A methionine at the very start of the target chain sits in this binding site, among loops bearing both hydrophobic and acidic side chains. The target is a glycosyltransferase family 92 protein from Lactuca, possibly just one domain, and the binder is an antibody Fv. All structures and outcomes here come from computation, with no affinity ever measured.

The target sequence: MWHVRLLNTPFNPKVVYDGHPTLFTIKLYHGGEFTKYPDVRYIDGTVNYVDMVDIDEFSVHELDAIMKGFRYGFPPVIYYHFLVPGGDFHFGLRPLGNDQDVANFSQYASEHKVMKVYTECNVRVSGLSILSM

The starting design: VH: DVQLQESGPSLVKPSQTLSLTCSVTGDSIRARSLSWIRKFPGNRLEYMGYVRKNGEATYNPSLKSRISITRDTSKNQYYLDLNSVTTEDTATYYCANGTIVYWGQGTLVTVSA VL: DIVLTQSPATLSVTPGNSVSLSCRASQSLLIFFHWYQQKSHESPRLLIKAISTRASGIPSRFSGSGSGTDFTLSINSVETEDFGMYFCQQRYSQHPTFGGGTKLEIK

Binder residues are marked heavy or light and numbered sequentially along each chain. Each round mutates the current lead, initially the starting design, and is compared with it.

Heavy L34, in CDR-H1, has no steady target contact. Is heavy L34I predicted to be the better binder? Yes, and it becomes the current lead. The isoleucine makes no steady contact either, but heavy N97 gains a hydrogen bond to target E57 as heavy S33 loses one, and heavy K53 trades target I55 for a backbone hydrogen bond to target D56. The branched side chain may act indirectly, by resettling the loops.

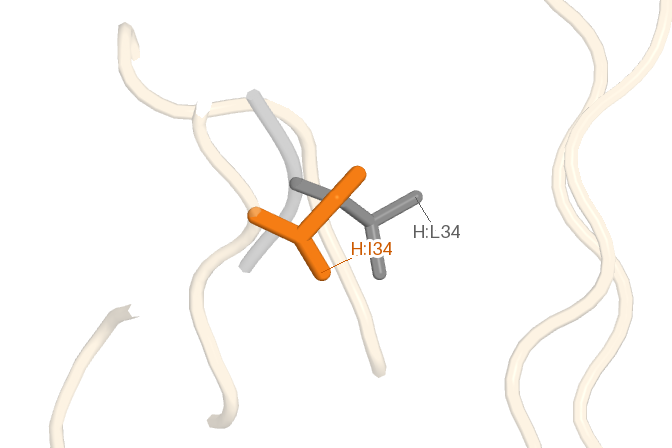
Heavy L34I, with no target residue near enough to draw; close-ups show old side chains in gray, new ones in orange and target residues in blue. These views use one predicted model apiece and draw its polar contacts as dashes; the description keeps to bonds found in a majority of the models.

Heavy S33 rests against target D56. What is heavy S33N likely to do to binding? Likely diminish it. The asparagine hydrogen-bonds to D56, but heavy K53 loses its hold there and heavy R52 leaves target T22. The larger side chain seems to displace useful neighbors.

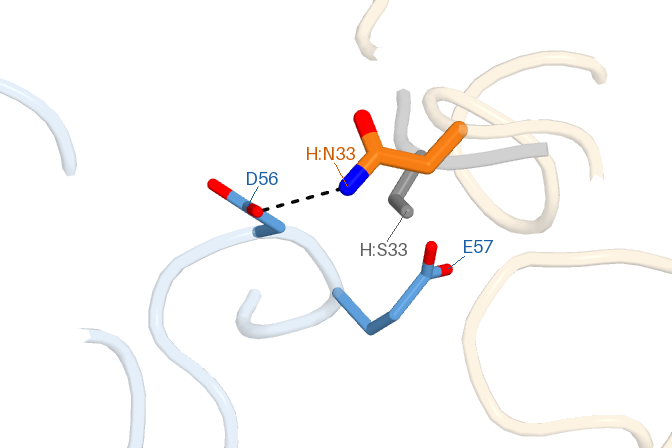
Heavy S33N with target D56 and E57.

Light L30, in CDR-L1, only grazes target V16. Would light L30P be expected to bind better or worse? About the same, so the lead stands. Proline makes no steady contact, and the leucine probably had little to lose.

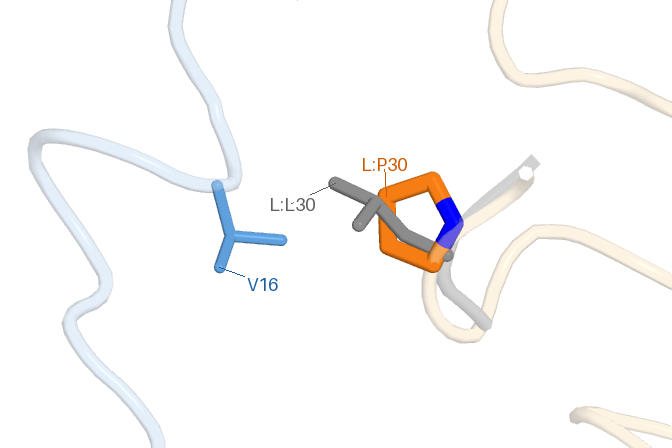
Light L30P with target V16.

Heavy G98, in CDR-H3, hydrogen-bonds to target E57 through its backbone. Should we expect heavy G98N to leave binding intact or change it? Change it, for the worse. The asparagine keeps that bond and adds one to target D54, but heavy K53 loses its backbone bond to target D56. A side chain here may distort the fit.

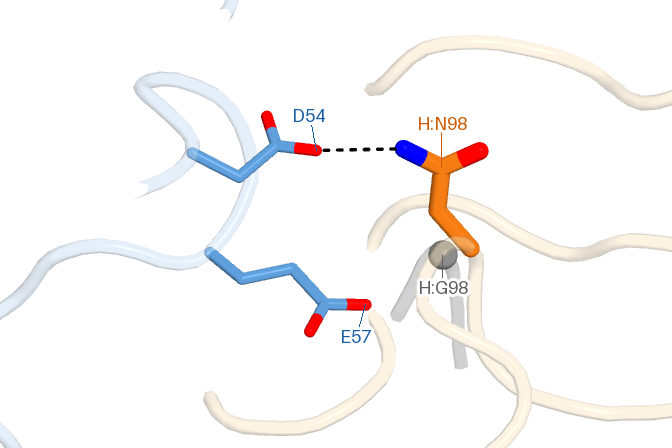
Heavy G98N with target D54 and E57.

Light H34 lies against target M1, while light R91 brushes target M1 and H20. In which direction does light H34F/R91P push predicted binding? Downward. The phenylalanine touches target M1 and M52, and the proline has no steady contact. Proline may strain CDR-L3, though neither mutation is tested alone.

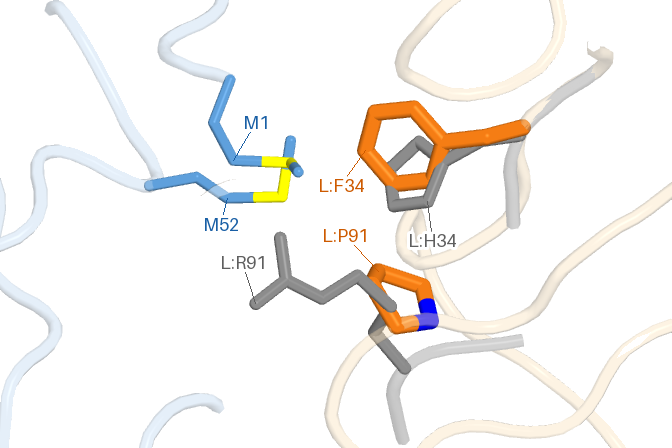
Light H34F/R91P with target M1 and M52.

Heavy G98 still makes its backbone bond to target E57. Is modelled binding tighter or looser after heavy G98I? Far looser, and no reliable bound arrangement emerges. With both asparagine and isoleucine faring worse, this position probably needs glycine's small size or backbone freedom.

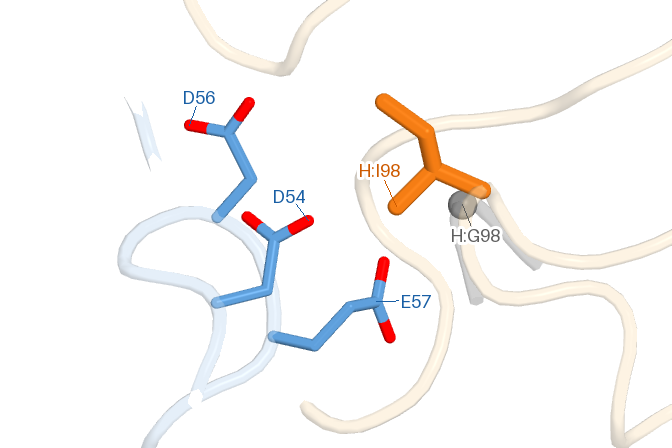
Heavy G98I with target D54, D56 and E57.

Heavy R32 forms a salt bridge with target E57, and heavy Y102 has no steady contact. Light L30 grazes target V16, and the backbone of light Y92 bonds to target H20. Is heavy R32P/Y102L with light L30Y/Y92L predicted to be the better binder? No, it is predicted worse. Light Y30 reaches target F11, V16 and the P10 backbone, and light L92 keeps the backbone bond. But the salt bridge goes, as do the bonds from heavy K53 and N97 to target D56 and E57. Those losses may outweigh the gains, though no single mutation can be blamed.

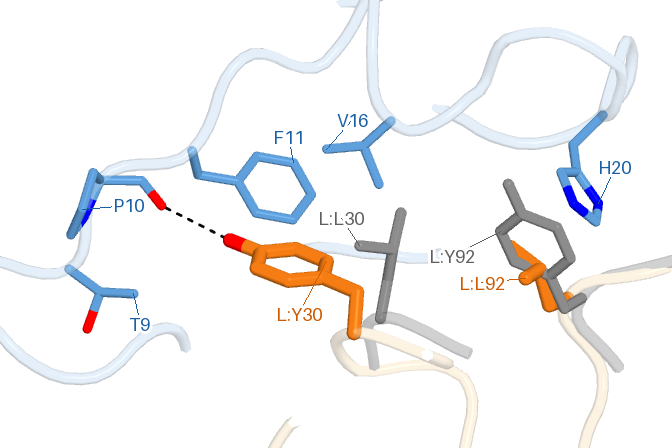
Light L30Y/Y92L with target T9, P10, F11, V16 and H20.

Heavy S28, in CDR-H1, has no steady contact. What is heavy S28R likely to do to binding? Likely nothing, and the lead is unchanged. The arginine hydrogen-bonds to target H61 while heavy G98 loses its bond to target E57, so the changes may cancel.

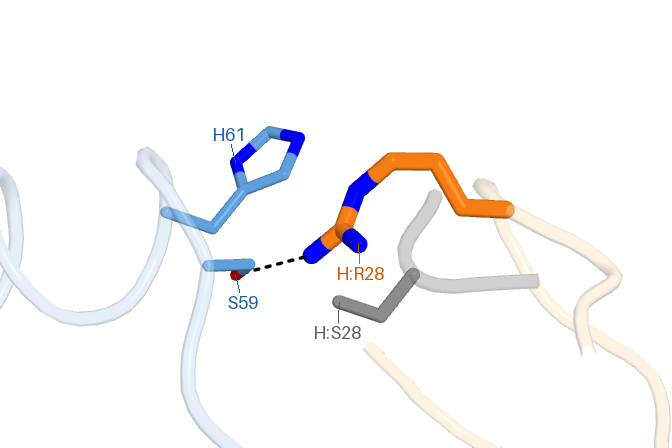
Heavy S28R with target S59 and H61.

Light H34 touches target M1, and light T53, in CDR-L2, touches target H3. Would light H34Y/T53F be expected to bind better or worse? Far better, and it becomes the current lead. The phenylalanine spans target H3 and L6, the tyrosine just brushes target M52, and heavy V101 now meets target M1. An aromatic ring covering more nonpolar surface is a plausible cause, but the mutations share the credit.

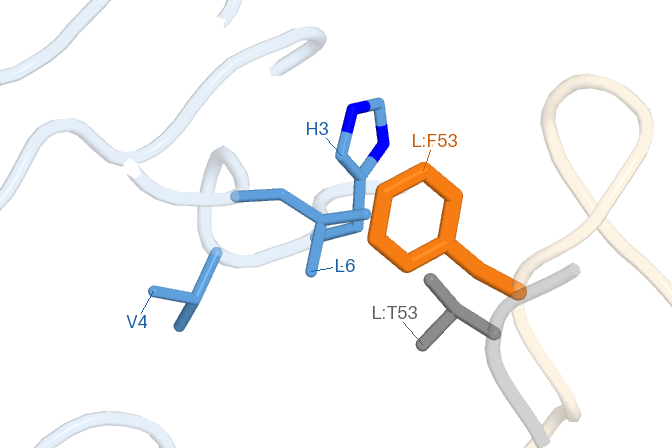
Light T53F with target H3, V4 and L6.

Light L30 grazes target V16, and light I31 contacts target F11, V16 and M52. Light Y92 bonds to target H20 through its backbone, and light P96 has no steady contact. Should we expect light L30F/I31P/Y92K/P96V to leave binding intact or change it? Change it, for the better, so all four mutations carry forward. Light F30 takes over target F11, light P31 keeps target V16 and M52, light K92 retains the backbone bond, and light V96 remains without steady contact. Ring-on-ring packing and a stiffer CDR-L1 may both help.

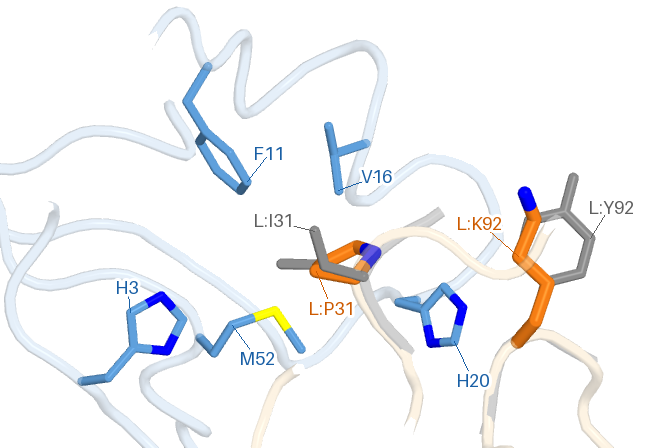
Light I31P/Y92K with target H3, F11, V16, H20 and M52.

Heavy R52, in CDR-H2, touches target T22 and forms a salt bridge with target D56, while light F53 covers target H3 and L6. In which direction does heavy R52N with light F53L push predicted binding? Steeply downward. The leucine keeps both partners, but the neutral asparagine merely rests on D56, and heavy K53 and N97 lose their hydrogen bonds. The missing charge is a likely cause, though the lost ring may also matter.

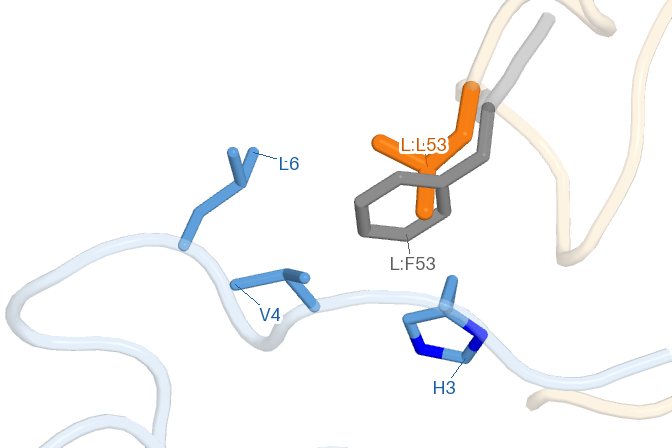
Light F53L with target H3, V4 and L6.

Light F32 nestles among target V16, H20, L23 and M52. Light K49, a framework residue, touches target M1 and hydrogen-bonds to the target W2 backbone. Is modelled binding tighter or looser after light F32W/K49M? Much looser. The tryptophan adds target Y17, but light F30 loses target F11. The methionine keeps M1 but cannot donate the hydrogen bond. Crowding, the lost bond or both could be responsible.

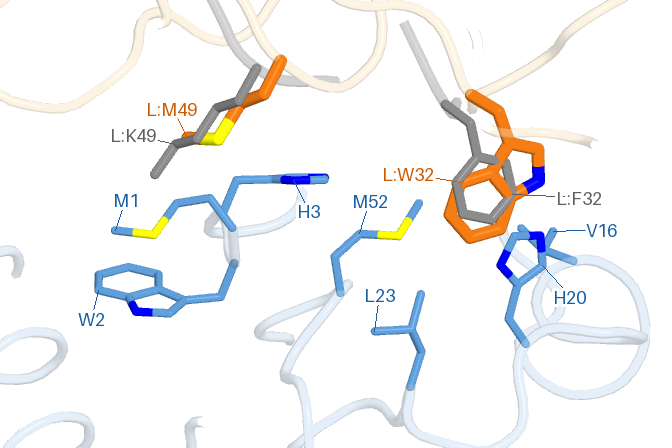
Light F32W/K49M with target M1, W2, H3, V16, H20, L23 and M52.

Heavy A31 has no steady contact, and heavy N97 hydrogen-bonds to target E57. Is heavy A31D/N97H predicted to be the better binder? No, it is predicted worse. The histidine has no steady contact, and the aspartate grazes target D56. Heavy S33 picks up a bond to E57, but this apparently cannot offset the lost bond or the pairing of like charges.

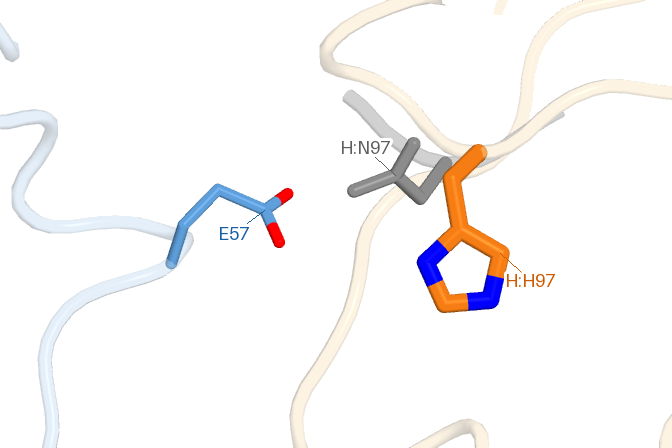
Heavy N97H with target E57.

Heavy A31 lacks steady contact, heavy R32 now only brushes target D56 and E57, and heavy V101 touches target M1. Light F32 sits among target V16, H20, L23 and M52. What is heavy A31V/R32K/V101H with light F32S likely to do to binding? Likely diminish it greatly. Heavy V31 grazes the acidic pair, heavy K32 engages D56 as heavy K53 lets go, and heavy H101 keeps M1. The serine barely reaches H20 and M52. Emptying that largely hydrophobic pocket is the leading suspect, though it is not isolated.

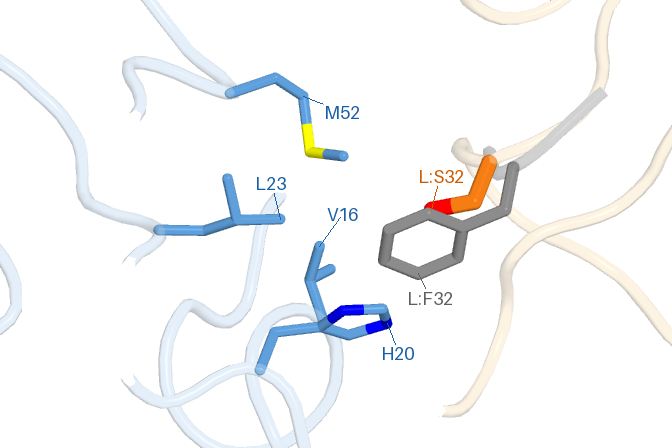
Light F32S with target V16, H20, L23 and M52.

Light F30 lies against target F11, and light F53 against target H3 and L6. Would light F30G/F53T be expected to bind better or worse? Far worse. Glycine gives up F11, and threonine keeps only H3. Light Y34 is still present, which suggests that at least one of the removed rings matters greatly.

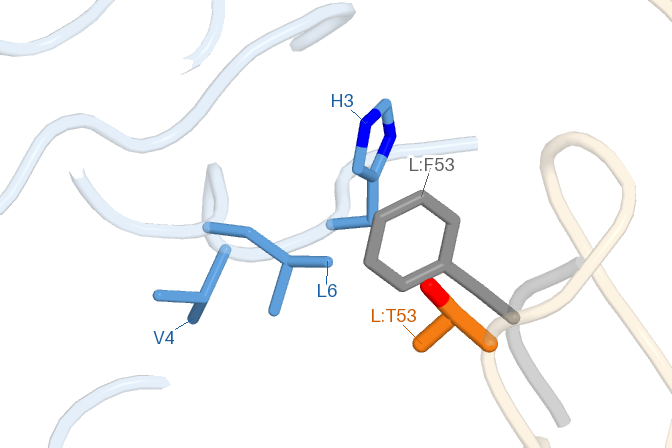
Light F53T with target H3, V4 and L6.

The best design overall carries heavy L34I and light L30F/I31P/H34Y/T53F/Y92K/P96V. It is predicted to bind far better than the start, with a confidently modelled interface.

Its sequence: VH: DVQLQESGPSLVKPSQTLSLTCSVTGDSIRARSISWIRKFPGNRLEYMGYVRKNGEATYNPSLKSRISITRDTSKNQYYLDLNSVTTEDTATYYCANGTIVYWGQGTLVTVSA VL: DIVLTQSPATLSVTPGNSVSLSCRASQSLFPFFYWYQQKSHESPRLLIKAISFRASGIPSRFSGSGSGTDFTLSINSVETEDFGMYFCQQRKSQHVTFGGGTKLEIK

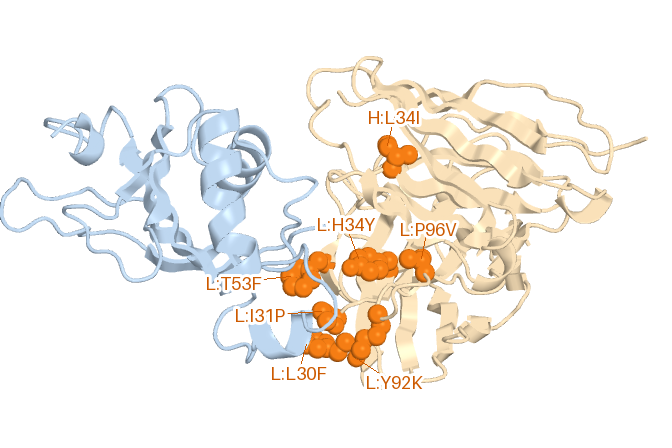
The whole final complex, with the target in pale blue, the binder in pale orange and side chains that differ from the start as orange spheres.

Against this target, the predictions favor a light chain that covers nonpolar surface: phenylalanines at light 30 for target F11, light 32 for the pocket around target V16, H20, L23 and M52, and light 53 for target H3 and L6. Light P31 adds compact packing, and light K49 bonds to the target W2 backbone while joining heavy T99 and V101 around target M1. Light 92 binds target H20 through its backbone, so its side chain appears freer to vary.

On the heavy chain, they favor positive charge and hydrogen-bond donors facing the target's acids: heavy R52 and K53 at target D56, heavy N97 at target E57, and heavy R30 at target D99. Isoleucine is preferred at heavy 34, a small serine at heavy 33 and glycine at heavy 98.

The predictions argue against enlarging heavy 33 or 98. Less certainly, since these mutations come in groups, they argue against resizing light F32, removing the other rings, neutralizing heavy R52 or light K49, or placing an acid beside target D56. A new contact is no sure gain when it unsettles existing ones.